The target is the HTH-type transcriptional regulator ywnA.

Target sequence: MDTKFAQAIHALVYISETTEIASSQALAKSVGTNPSHIRKITSMLKQAALIESSQGKAGFTLVKPKESITLAEIYQAVHPDKYLFNLHQTPHPQCPIGKRISLVLKPTFDQFKQDLANSLGTKTLSQLIDDLYYSTNNSTL

Starting antibody Fv: VH: QVQLVQSGAEVKKPGASVKVSCKAFGYTFTSYPMHWVRQAPGQGLEWVGWILPKTGNTNYAQKFQGRVTMTRDTSISTAYMELSRLRSDDTAVYYCARGLRRTVHLAIWGQGTMVTVSS VL: DIQMTQSPSSVSASVGDRVTIACRASESLLSGRNWYQQRPGKAPQLLIYAISTLHSGVPSRFSGSGSGTDFTLTINSLQPEDFATYYCQQVELGTITFGGGTKLEIK

Predicted complex (target, then binder):
Amino acid sequence: MDTKFAQAIHALVYISETTEIASSQALAKSVGTNPSHIRKITSMLKQAALIESSQGKAGFTLVKPKESITLAEIYQAVHPDKYLFNLHQTPHPQCPIGKRISLVLKPTFDQFKQDLANSLGTKTLSQLIDDLYYSTNNSTL
Amino acid sequence: QVQLVQSGAEVKKPGASVKVSCKAFGYTFTSYPMHWVRQAPGQGLEWVGWILPKTGNTNYAQKFQGRVTMTRDTSISTAYMELSRLRSDDTAVYYCARGLRRTVHLAIWGQGTMVTVSS
Amino acid sequence: DIQMTQSPSSVSASVGDRVTIACRASESLLSGRNWYQQRPGKAPQLLIYAISTLHSGVPSRFSGSGSGTDFTLTINSLQPEDFATYYCQQVELGTITFGGGTKLEIK
């Protein structure tokens, strides 16, 4: 089970909403992970142009408004793999099923990737932050 | 244009209940949280709680837990705040308020409803 | 429960003066720190949100700043319409808290 998506969202919310310096150390403490792992996450977010750091300044800031950051962008930043649903190699050209199954699966898997991207694109970081502000101290349920 | 229009002033005796209404105009009522804030005469602002009109979910300040009930009627875009077992120190103007977006910075305020509790 | 200390509770000033109003939260890590203006007999109006962002239509003579538990409202050149009561607000998850208010009166 990959938690990078949730950790990236957590880091972005912290960077957006905290008054503290959003350093790698502060993010690791808030997320509850080690500094090496959080630097991996922040490196992905920087490469995706979602956060920035300045030479001589501590901490990260958002590159664009939280209203403009979609969950699709965050997901893509930490899952840059081209092949979310990998196809196995066609084993032998003489197998009628083996030759044809890839032709059927590829369009189906491409549609699933697009459907996920579209669904994630309908929600922004800002909307998640709004939900956080309208939560209770004791429970999410 | 966006506005919030509240019900008129109320005079109550100690131990009674009061129900204040807040009707929303000019926006999608179910898309935004509604807050209630009160102000005793000559005093500051005091947050009472919020309601999410889409779900009916609420959260109340600890001081009011057990005495306040916030409800809404989405068919008429109206939020309600009911305060029971009234005391003289509940005398205040009660405001409804909404943010610009779904956030808690309160940009849109009703005109206020004076509730007077006297024996 | 977060506690807010707003100071001063009142201030007398003249048109053209610079006034600074301060709030201190007992604790807070969140940047949801807002300022409201309330004229006598009127509902409050939002001035500043997120420490330093001016609400639409608010004159540039108003500014906000802050770090840690402290944040301030500054009015650089008072105008007659600025004589009102000012409230700070701290946003937390699930709740909000207001400061006690500062009444700004004409000298």
């Amino acid at each position: 089970m990959d938690t990078k998506f949730a950790q990236a969202i957590h880091a972005l919310v912290y960077i957006s909403e905290t008054t503290e310096i959003a350093s790698s150390q502060a993010l690791a403490k808030s997320v509850g992970t080690n500094p090496s792992h959080i630097r991996k996450i922040t490196s992905m977010l920087k490469q995706a142009a979602l956060i920035e750091s300045s030479q001589g300044k501590a901490g990260f800031t958002l590159v664009k408004p939280k209203e403009s950051i979609t969950l699709a962008e965050i997901y893509q930043a930490v899952h840059p793999d081209k092949y979310l649903f990998n196809l196995h190699q066609t084993p032998h050209p003489q197998c009628p099923i083996g030759k044809r199954i890839s032709l059927v699966l590829k369009p189906t898997f491409d549609q699933f990737k697009q459907d996920l991207a579209n669904s994630l694109g309908t929600k922004t970081l800002s909307q998640l932050i709004d939900d956080l502000y309208y939560s209770t101290n004791n429970s999410t349920l | 244009q966006v506005q919030l229009v509240q019900s008129g002033a109320e005079v109550k005796k100690p131990g009674a209940s009061v129900k204040v209404s807040c009707k929303a105009f000019g926006y999608t009522f179910t898309s935004y949280p509604m807050h209630w804030v009160r102000q005793a005469p000559g005093q500051g602002l005091e947050w009472v709680g919020w309601i999410l009109p889409k779900t009916g979910n609420t959260n109340y300040a600890q001081k009011f837990q057990g005495r306040v009930t916030m409800t809404r009627d989405t068919s008429i875009s109206t939020a309600y705040m009911e305060l029971s077992r009234l005391r003289s120190d509940d005398t205040a103007v009660y405001y409804c308020a909404r943010g610009l977006r779904r956030t808690v910075h309160l940009a849109i305020w009703g005109q206020g409803t004076m509730v007077t509790v006297s024996s | 429960d977060i506690q807010m200390t707003q100071s001063p509770s009142s201030v007398s000033a003249s048109v053209g003066d610079r006034v600074t109003i301060a709030c201190r939260a007992s604790e807070s890590l969140l940047s949801g720190r807002n300022w409201y203006q309330q004229r006598p007999g009127k509902a409050p109006q939002l001035l500043i949100y997120a420490i330093s962002t001016l609400h639409s239509g608010v004159p540039s003579r108003f500014s906000g700043s802050g770090s840690g538990t402290d944040f301030t409202l500054t009015i650089n050149s008072l105008q007659p319409e600025d004589f009102a009561t000012y409230y700070c607000q701290q946003v937390e998850l699930g709740t909000i808290t207001f400061g006690g208010g500062t009444k700004l009166e004409i000298k």

All structures and binding outcomes here are computed predictions, untested by experiment.

## Design 1: H:L52G and H:N59I

H:L52G and H:N59I replace CDR-H2 residues that rest against target Y134 and T136, respectively. (H: and L: mark the binder's heavy and light chains, target residues have no prefix, and each chain is numbered sequentially.) The pair is predicted to be severely damaging relative to the start, which remains the reference, the best design so far. No reliable binding mode emerges, perhaps because glycine leaves Y134 less covered, though either replacement could be responsible.

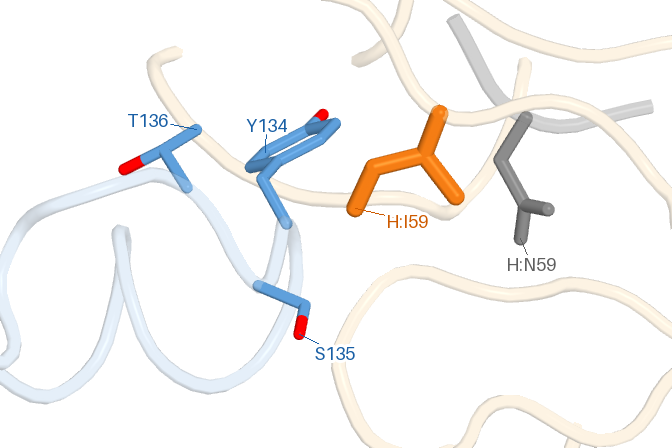
H:N59I near Y134, S135 and T136, with the old side chain gray, the new one orange and target residues blue. Only one of the repeated predictions is pictured each time, with dashes for its possible hydrogen bonds; some don't hold up in repeat predictions, and the text doesn't count them.

## Design 2: L:I96S

L:I96S alters a CDR-L3 residue with no consistent target contact. It is predicted to boost binding and enters the reference. Serine makes no lasting contact either, so the contacts do not explain the gain.

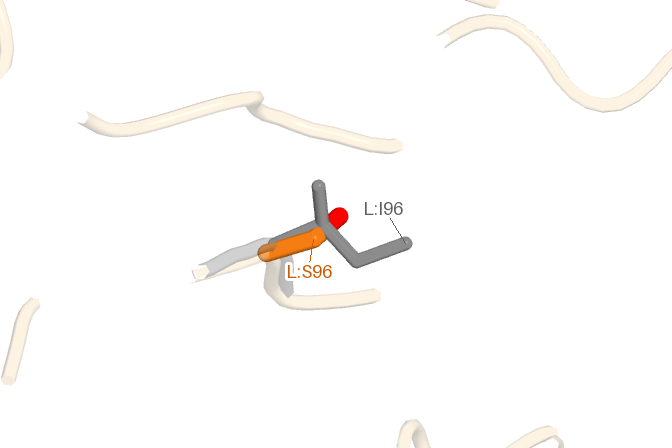
L:I96S, with no target residue close enough to draw.

## Design 3: H:P33L

H:P33L replaces a CDR-H1 proline lying against Y134. Predicted binding diminishes sharply, and proline stays. The complex cannot be modelled with confidence, which suggests that leucine crowds Y134 or that the loop needs proline's rigidity.

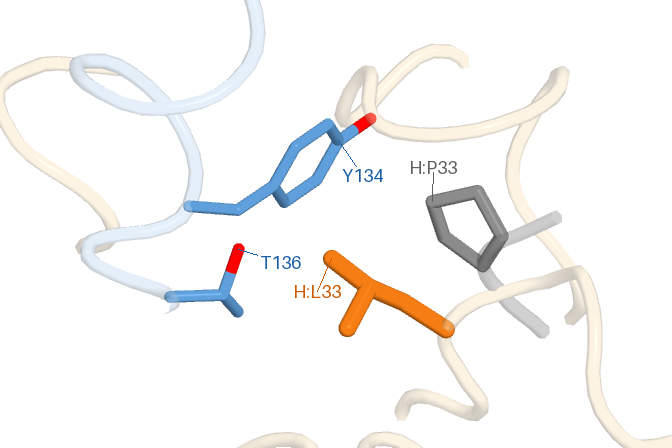
H:P33L beside target Y134 and T136.

## Design 4: L:S31Y and L:E92L

L:S31Y changes a CDR-L1 serine hydrogen-bonded to the backbone of E17, while L:E92L changes a residue that grazes Y133. Together they are predicted to be highly damaging, and neither is kept. The binder's placement becomes uncertain. A bulky ring may fit poorly beside E17, but its effect is not isolated.

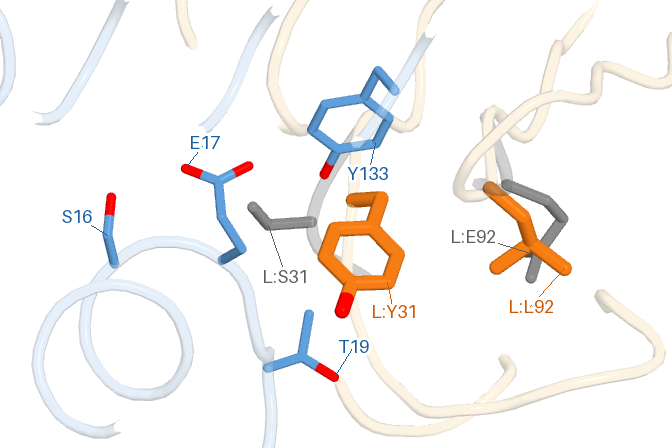
L:S31Y and L:E92L laid onto the reference pose, with target S16, E17, T19 and Y133.

## Design 5: H:R101E

H:R101E reverses the charge of a CDR-H3 residue that brushes D130. It is predicted to be tolerated, and the reference stands. Glutamate lightly touches E67 and D130, while H:W50 loses a contact with T136. This peripheral position apparently has little need for positive charge.

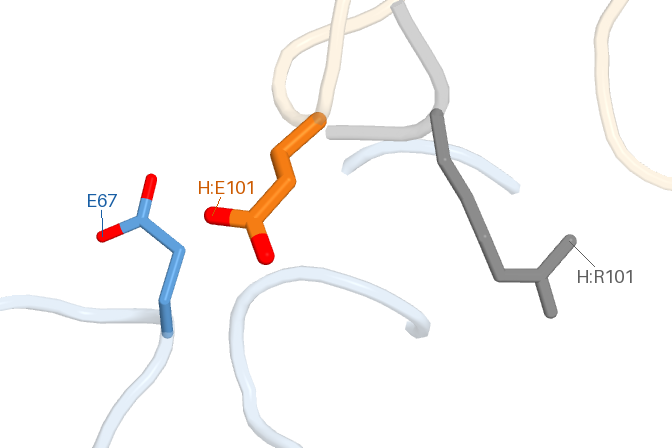
H:R101E near target E67, with the old binder laid onto the new pose.

## Design 6: L:G94T

L:G94T adds a side chain where the CDR-L3 backbone hydrogen-bonds to that of Y133. This is predicted to diminish binding greatly, so glycine is retained. No dependable complex results, plausibly because a branched residue obstructs the close approach of the backbones.

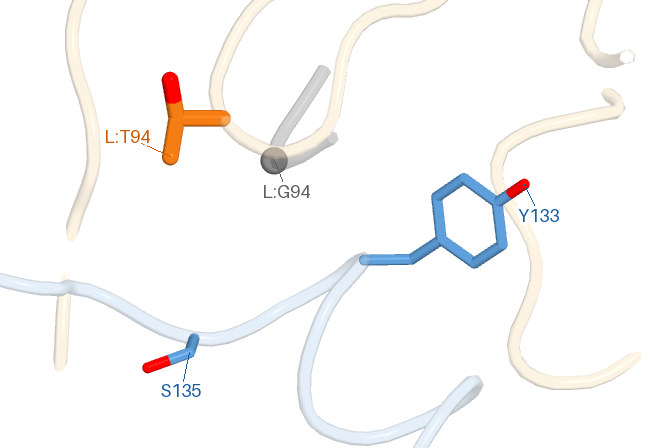
L:G94T beside target Y133 and S135.

## Design 7: H:W50D and L:L29N

H:W50D removes a ring that lies against Y134 and T136. L:L29N replaces a leucine that contacts E20 and hydrogen-bonds through its backbone to T18 and T19. The predicted damage is large, and both are dropped. The model settles on no clear arrangement. Small polar residues probably give up useful packing at one site or both.

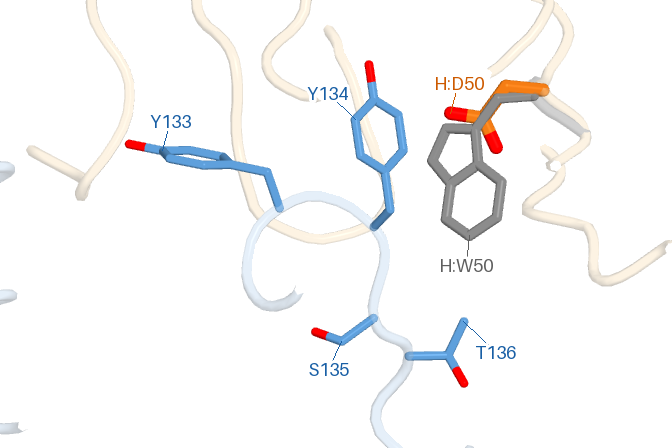
H:W50D laid onto the reference pose, with target Y133, Y134, S135 and T136.

## Design 8: L:L93Y

L:L93Y replaces a leucine nestled against target L132 and Y133. Binding is predicted to diminish steeply, leaving the reference as it is. The variant has no trustworthy placement. Tyrosine's rigid ring may be too large for this hydrophobic spot.

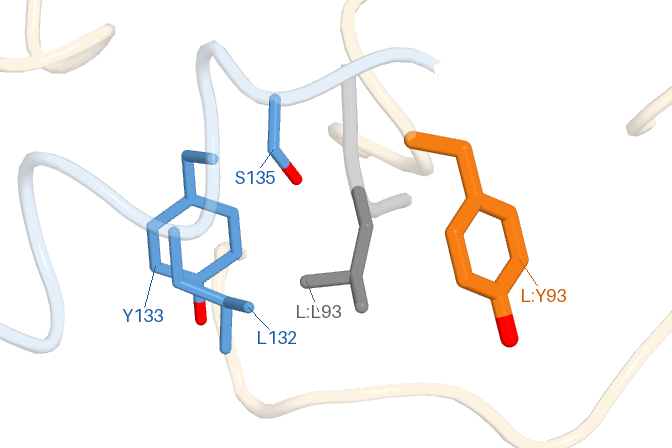
L:L93Y with target L132, Y133 and S135.

## Design 9: H:L100A and L:L30F

H:L100A shortens a residue without a persistent contact, and L:L30F enlarges one that skims E17, T19 and Y133. The combination is predicted to be very damaging and is set aside.

Phenylalanine keeps the same faint contacts, and the H:A100 backbone hydrogen-bonds to Y134, which H:R101 now also touches. However, H:W50 shifts from T136 to S135, and L:S31 loses a hydrogen bond to the E17 backbone. The added contacts may reflect a distorted fit.

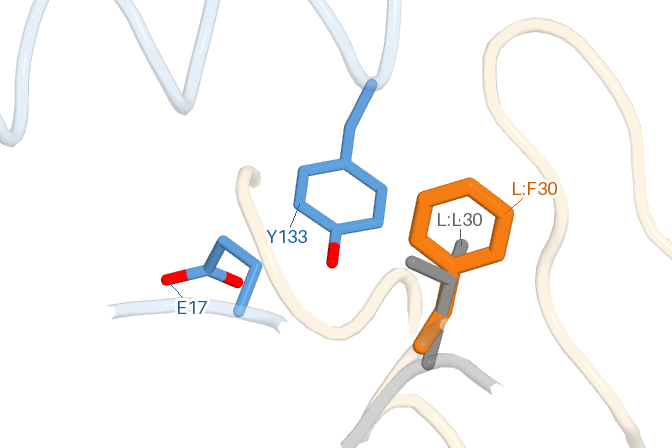
L:L30F near target E17 and Y133.

## Design 10: H:R101K and L:S31K

H:R101K replaces the arginine that brushes D130, and L:S31K the serine bonded to E17. The pair is predicted to be advantageous, and this design becomes the reference.

H:K101 has no regular partner. L:K31 preserves the backbone bond with E17, hydrogen-bonds to the S16 backbone and lies along S16, E17 and T18. Lysine may suit this helix end, where backbone carbonyls are available, although the gain cannot be assigned to one replacement.

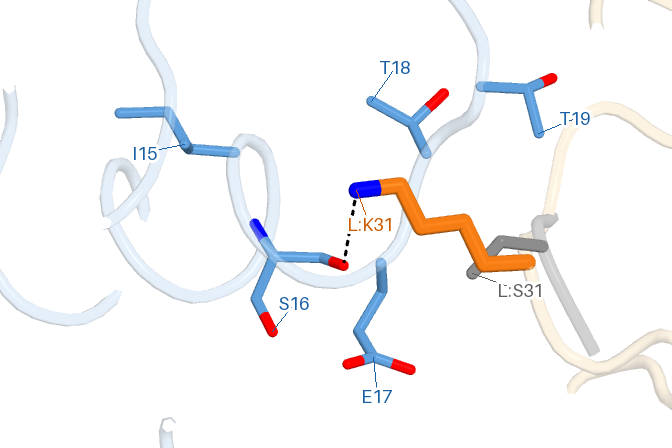
L:S31K with target I15, S16, E17, T18 and T19.

## Design 11: H:H35T and H:V104D

H:H35T and H:V104D change residues that press against Y134, the histidine also forming a hydrogen bond with it. They are predicted to diminish binding and are not carried forward.

H:T35 scarcely reaches Y134. H:D104 contacts and hydrogen-bonds to it, and H:K101 gains a salt bridge with E67. The new bonds probably fail to offset the loss of histidine, the cost of partly burying a charge, or both.

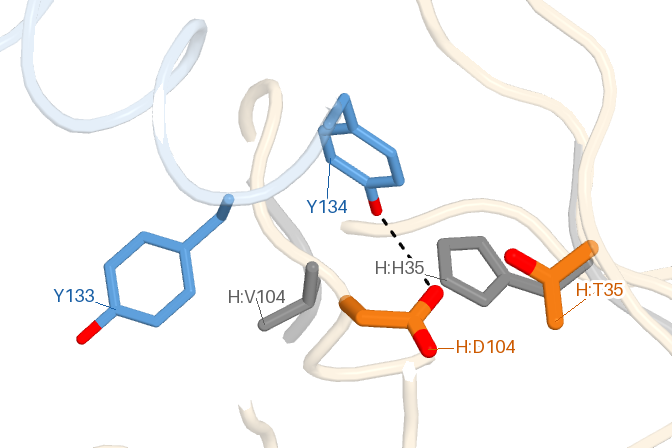
H:V104D and H:H35T beside target Y133 and Y134.

## Design 12: L:L93Y

L:L93Y is now made in the lysine-bearing reference, where the leucine still contacts target L132 and Y133. It is again predicted to be severely damaging and is discarded. The binding mode is once more unresolved, suggesting a local misfit that the lysines cannot rescue.

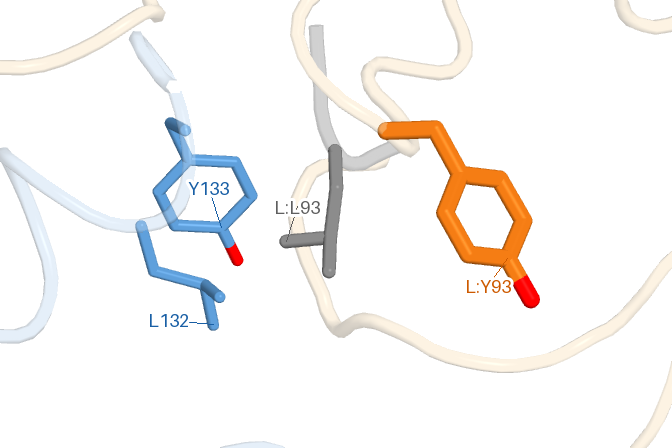
L:L93Y beside target L132 and Y133.

## Design 13: L:L93M

L:L93M exchanges that same leucine, against target L132 and Y133, for methionine. Predicted binding is essentially unchanged, and the reference keeps leucine. Methionine maintains both contacts, probably because a flexible nonpolar chain adapts where tyrosine cannot.

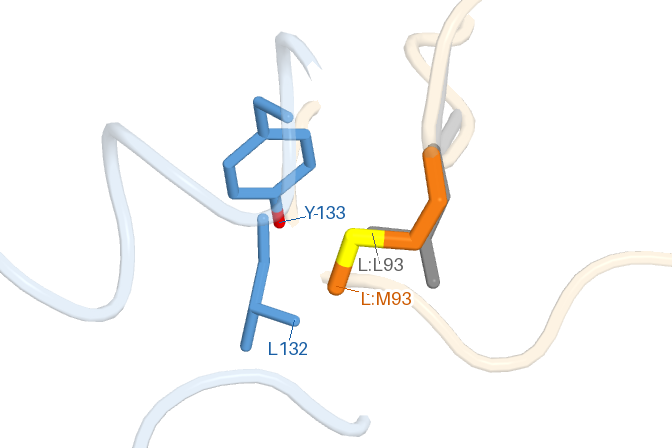
L:L93M beside target L132 and Y133.

## Design 14: L:L29I and L:R33P

L:L29I alters a residue that touches E20 and bonds through its backbone to T19, while L:R33P alters one in marginal contact with T19. A large loss of binding is predicted, so the reference holds. No convincing complex forms in the model. Proline, or isoleucine's branching near the backbone, may bend CDR-L1 out of shape.

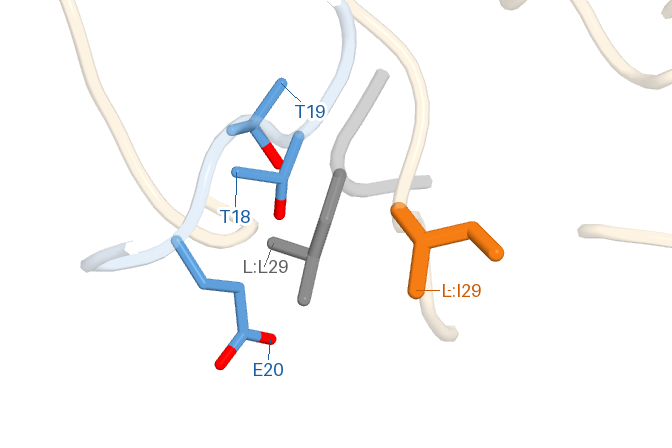
L:L29I with target T18, T19 and E20.

## Design 15: H:N59T and L:L30Q

H:N59T and L:L30Q replace residues that sit against T136 and E17, respectively. This pair is predicted to be strongly damaging, and neither is adopted. The new contacts cannot be assigned reliably. Both positions also changed in earlier unfavorable pairs, which hints that the original shapes matter, but neither is tested alone.

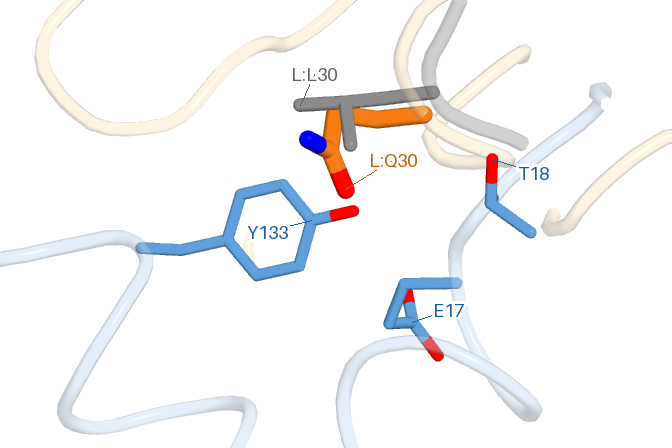
L:L30Q near target E17, T18 and Y133.

## Design 16: H:H105Y and L:G32A

H:H105Y and L:G32A enlarge residues that make no sustained contact with the target. Together they are predicted to boost binding, and both join the reference.

L:A32 settles against Y133, as does H:V104, while H:Y105 just reaches K66. H:R102 loses its contact with D130 and its salt bridge with D131. Closer packing around Y133 may outweigh those losses, though each replacement's share is unknown.

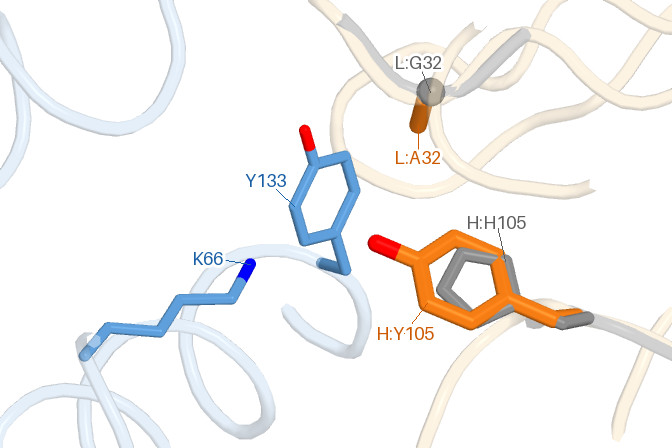
L:G32A and H:H105Y with target K66 and Y133.

## What the predictions favor

Design 16 is the best overall, carrying L:I96S, H:R101K, L:S31K, H:H105Y and L:G32A. Its interface is confidently modelled, and its predicted binding is far better than that of the start.

Final sequences: VH: QVQLVQSGAEVKKPGASVKVSCKAFGYTFTSYPMHWVRQAPGQGLEWVGWILPKTGNTNYAQKFQGRVTMTRDTSISTAYMELSRLRSDDTAVYYCARGLKRTVYLAIWGQGTMVTVSS VL: DIQMTQSPSSVSASVGDRVTIACRASESLLKARNWYQQRPGKAPQLLIYAISTLHSGVPSRFSGSGSGTDFTLTINSLQPEDFATYYCQQVELGTSTFGGGTKLEIK

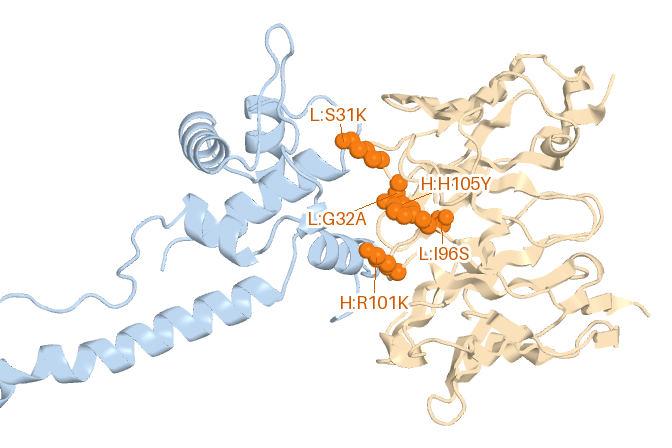
The final complex, with the target pale blue, the binder pale orange and side chains that differ from the start as orange spheres.

The predictions favor a binder that closely surrounds target Y133 and Y134. For Y134, that means a compact H:P33, a hydrogen-bonding H:H35, an aromatic H:W50 and aliphatic H:L52 and H:V104, with a backbone bond from H:T103 and with H:N59 against nearby T136. For Y133, it means nonpolar L:L30, L:A32 and L:V91, leucine or methionine at L:93, and glycine at L:94 for backbone pairing.

Along target S16 to E20, the models favor CDR-L1 backbone hydrogen bonds, with leucine at L:29 and lysine at L:31. Serine is preferred to isoleucine at L:96 despite making no steady contact, while the charge at H:101 matters little.

Many of these preferences rest on paired replacements. The clearest things to avoid, each predicted to be damaging alone, are leucine at H:33, tyrosine at L:93 and threonine at L:94. More tentatively, the predictions disfavor aromatic rings at L:30 and L:31, proline at L:33, and trading the packing around Y134 for small or charged side chains.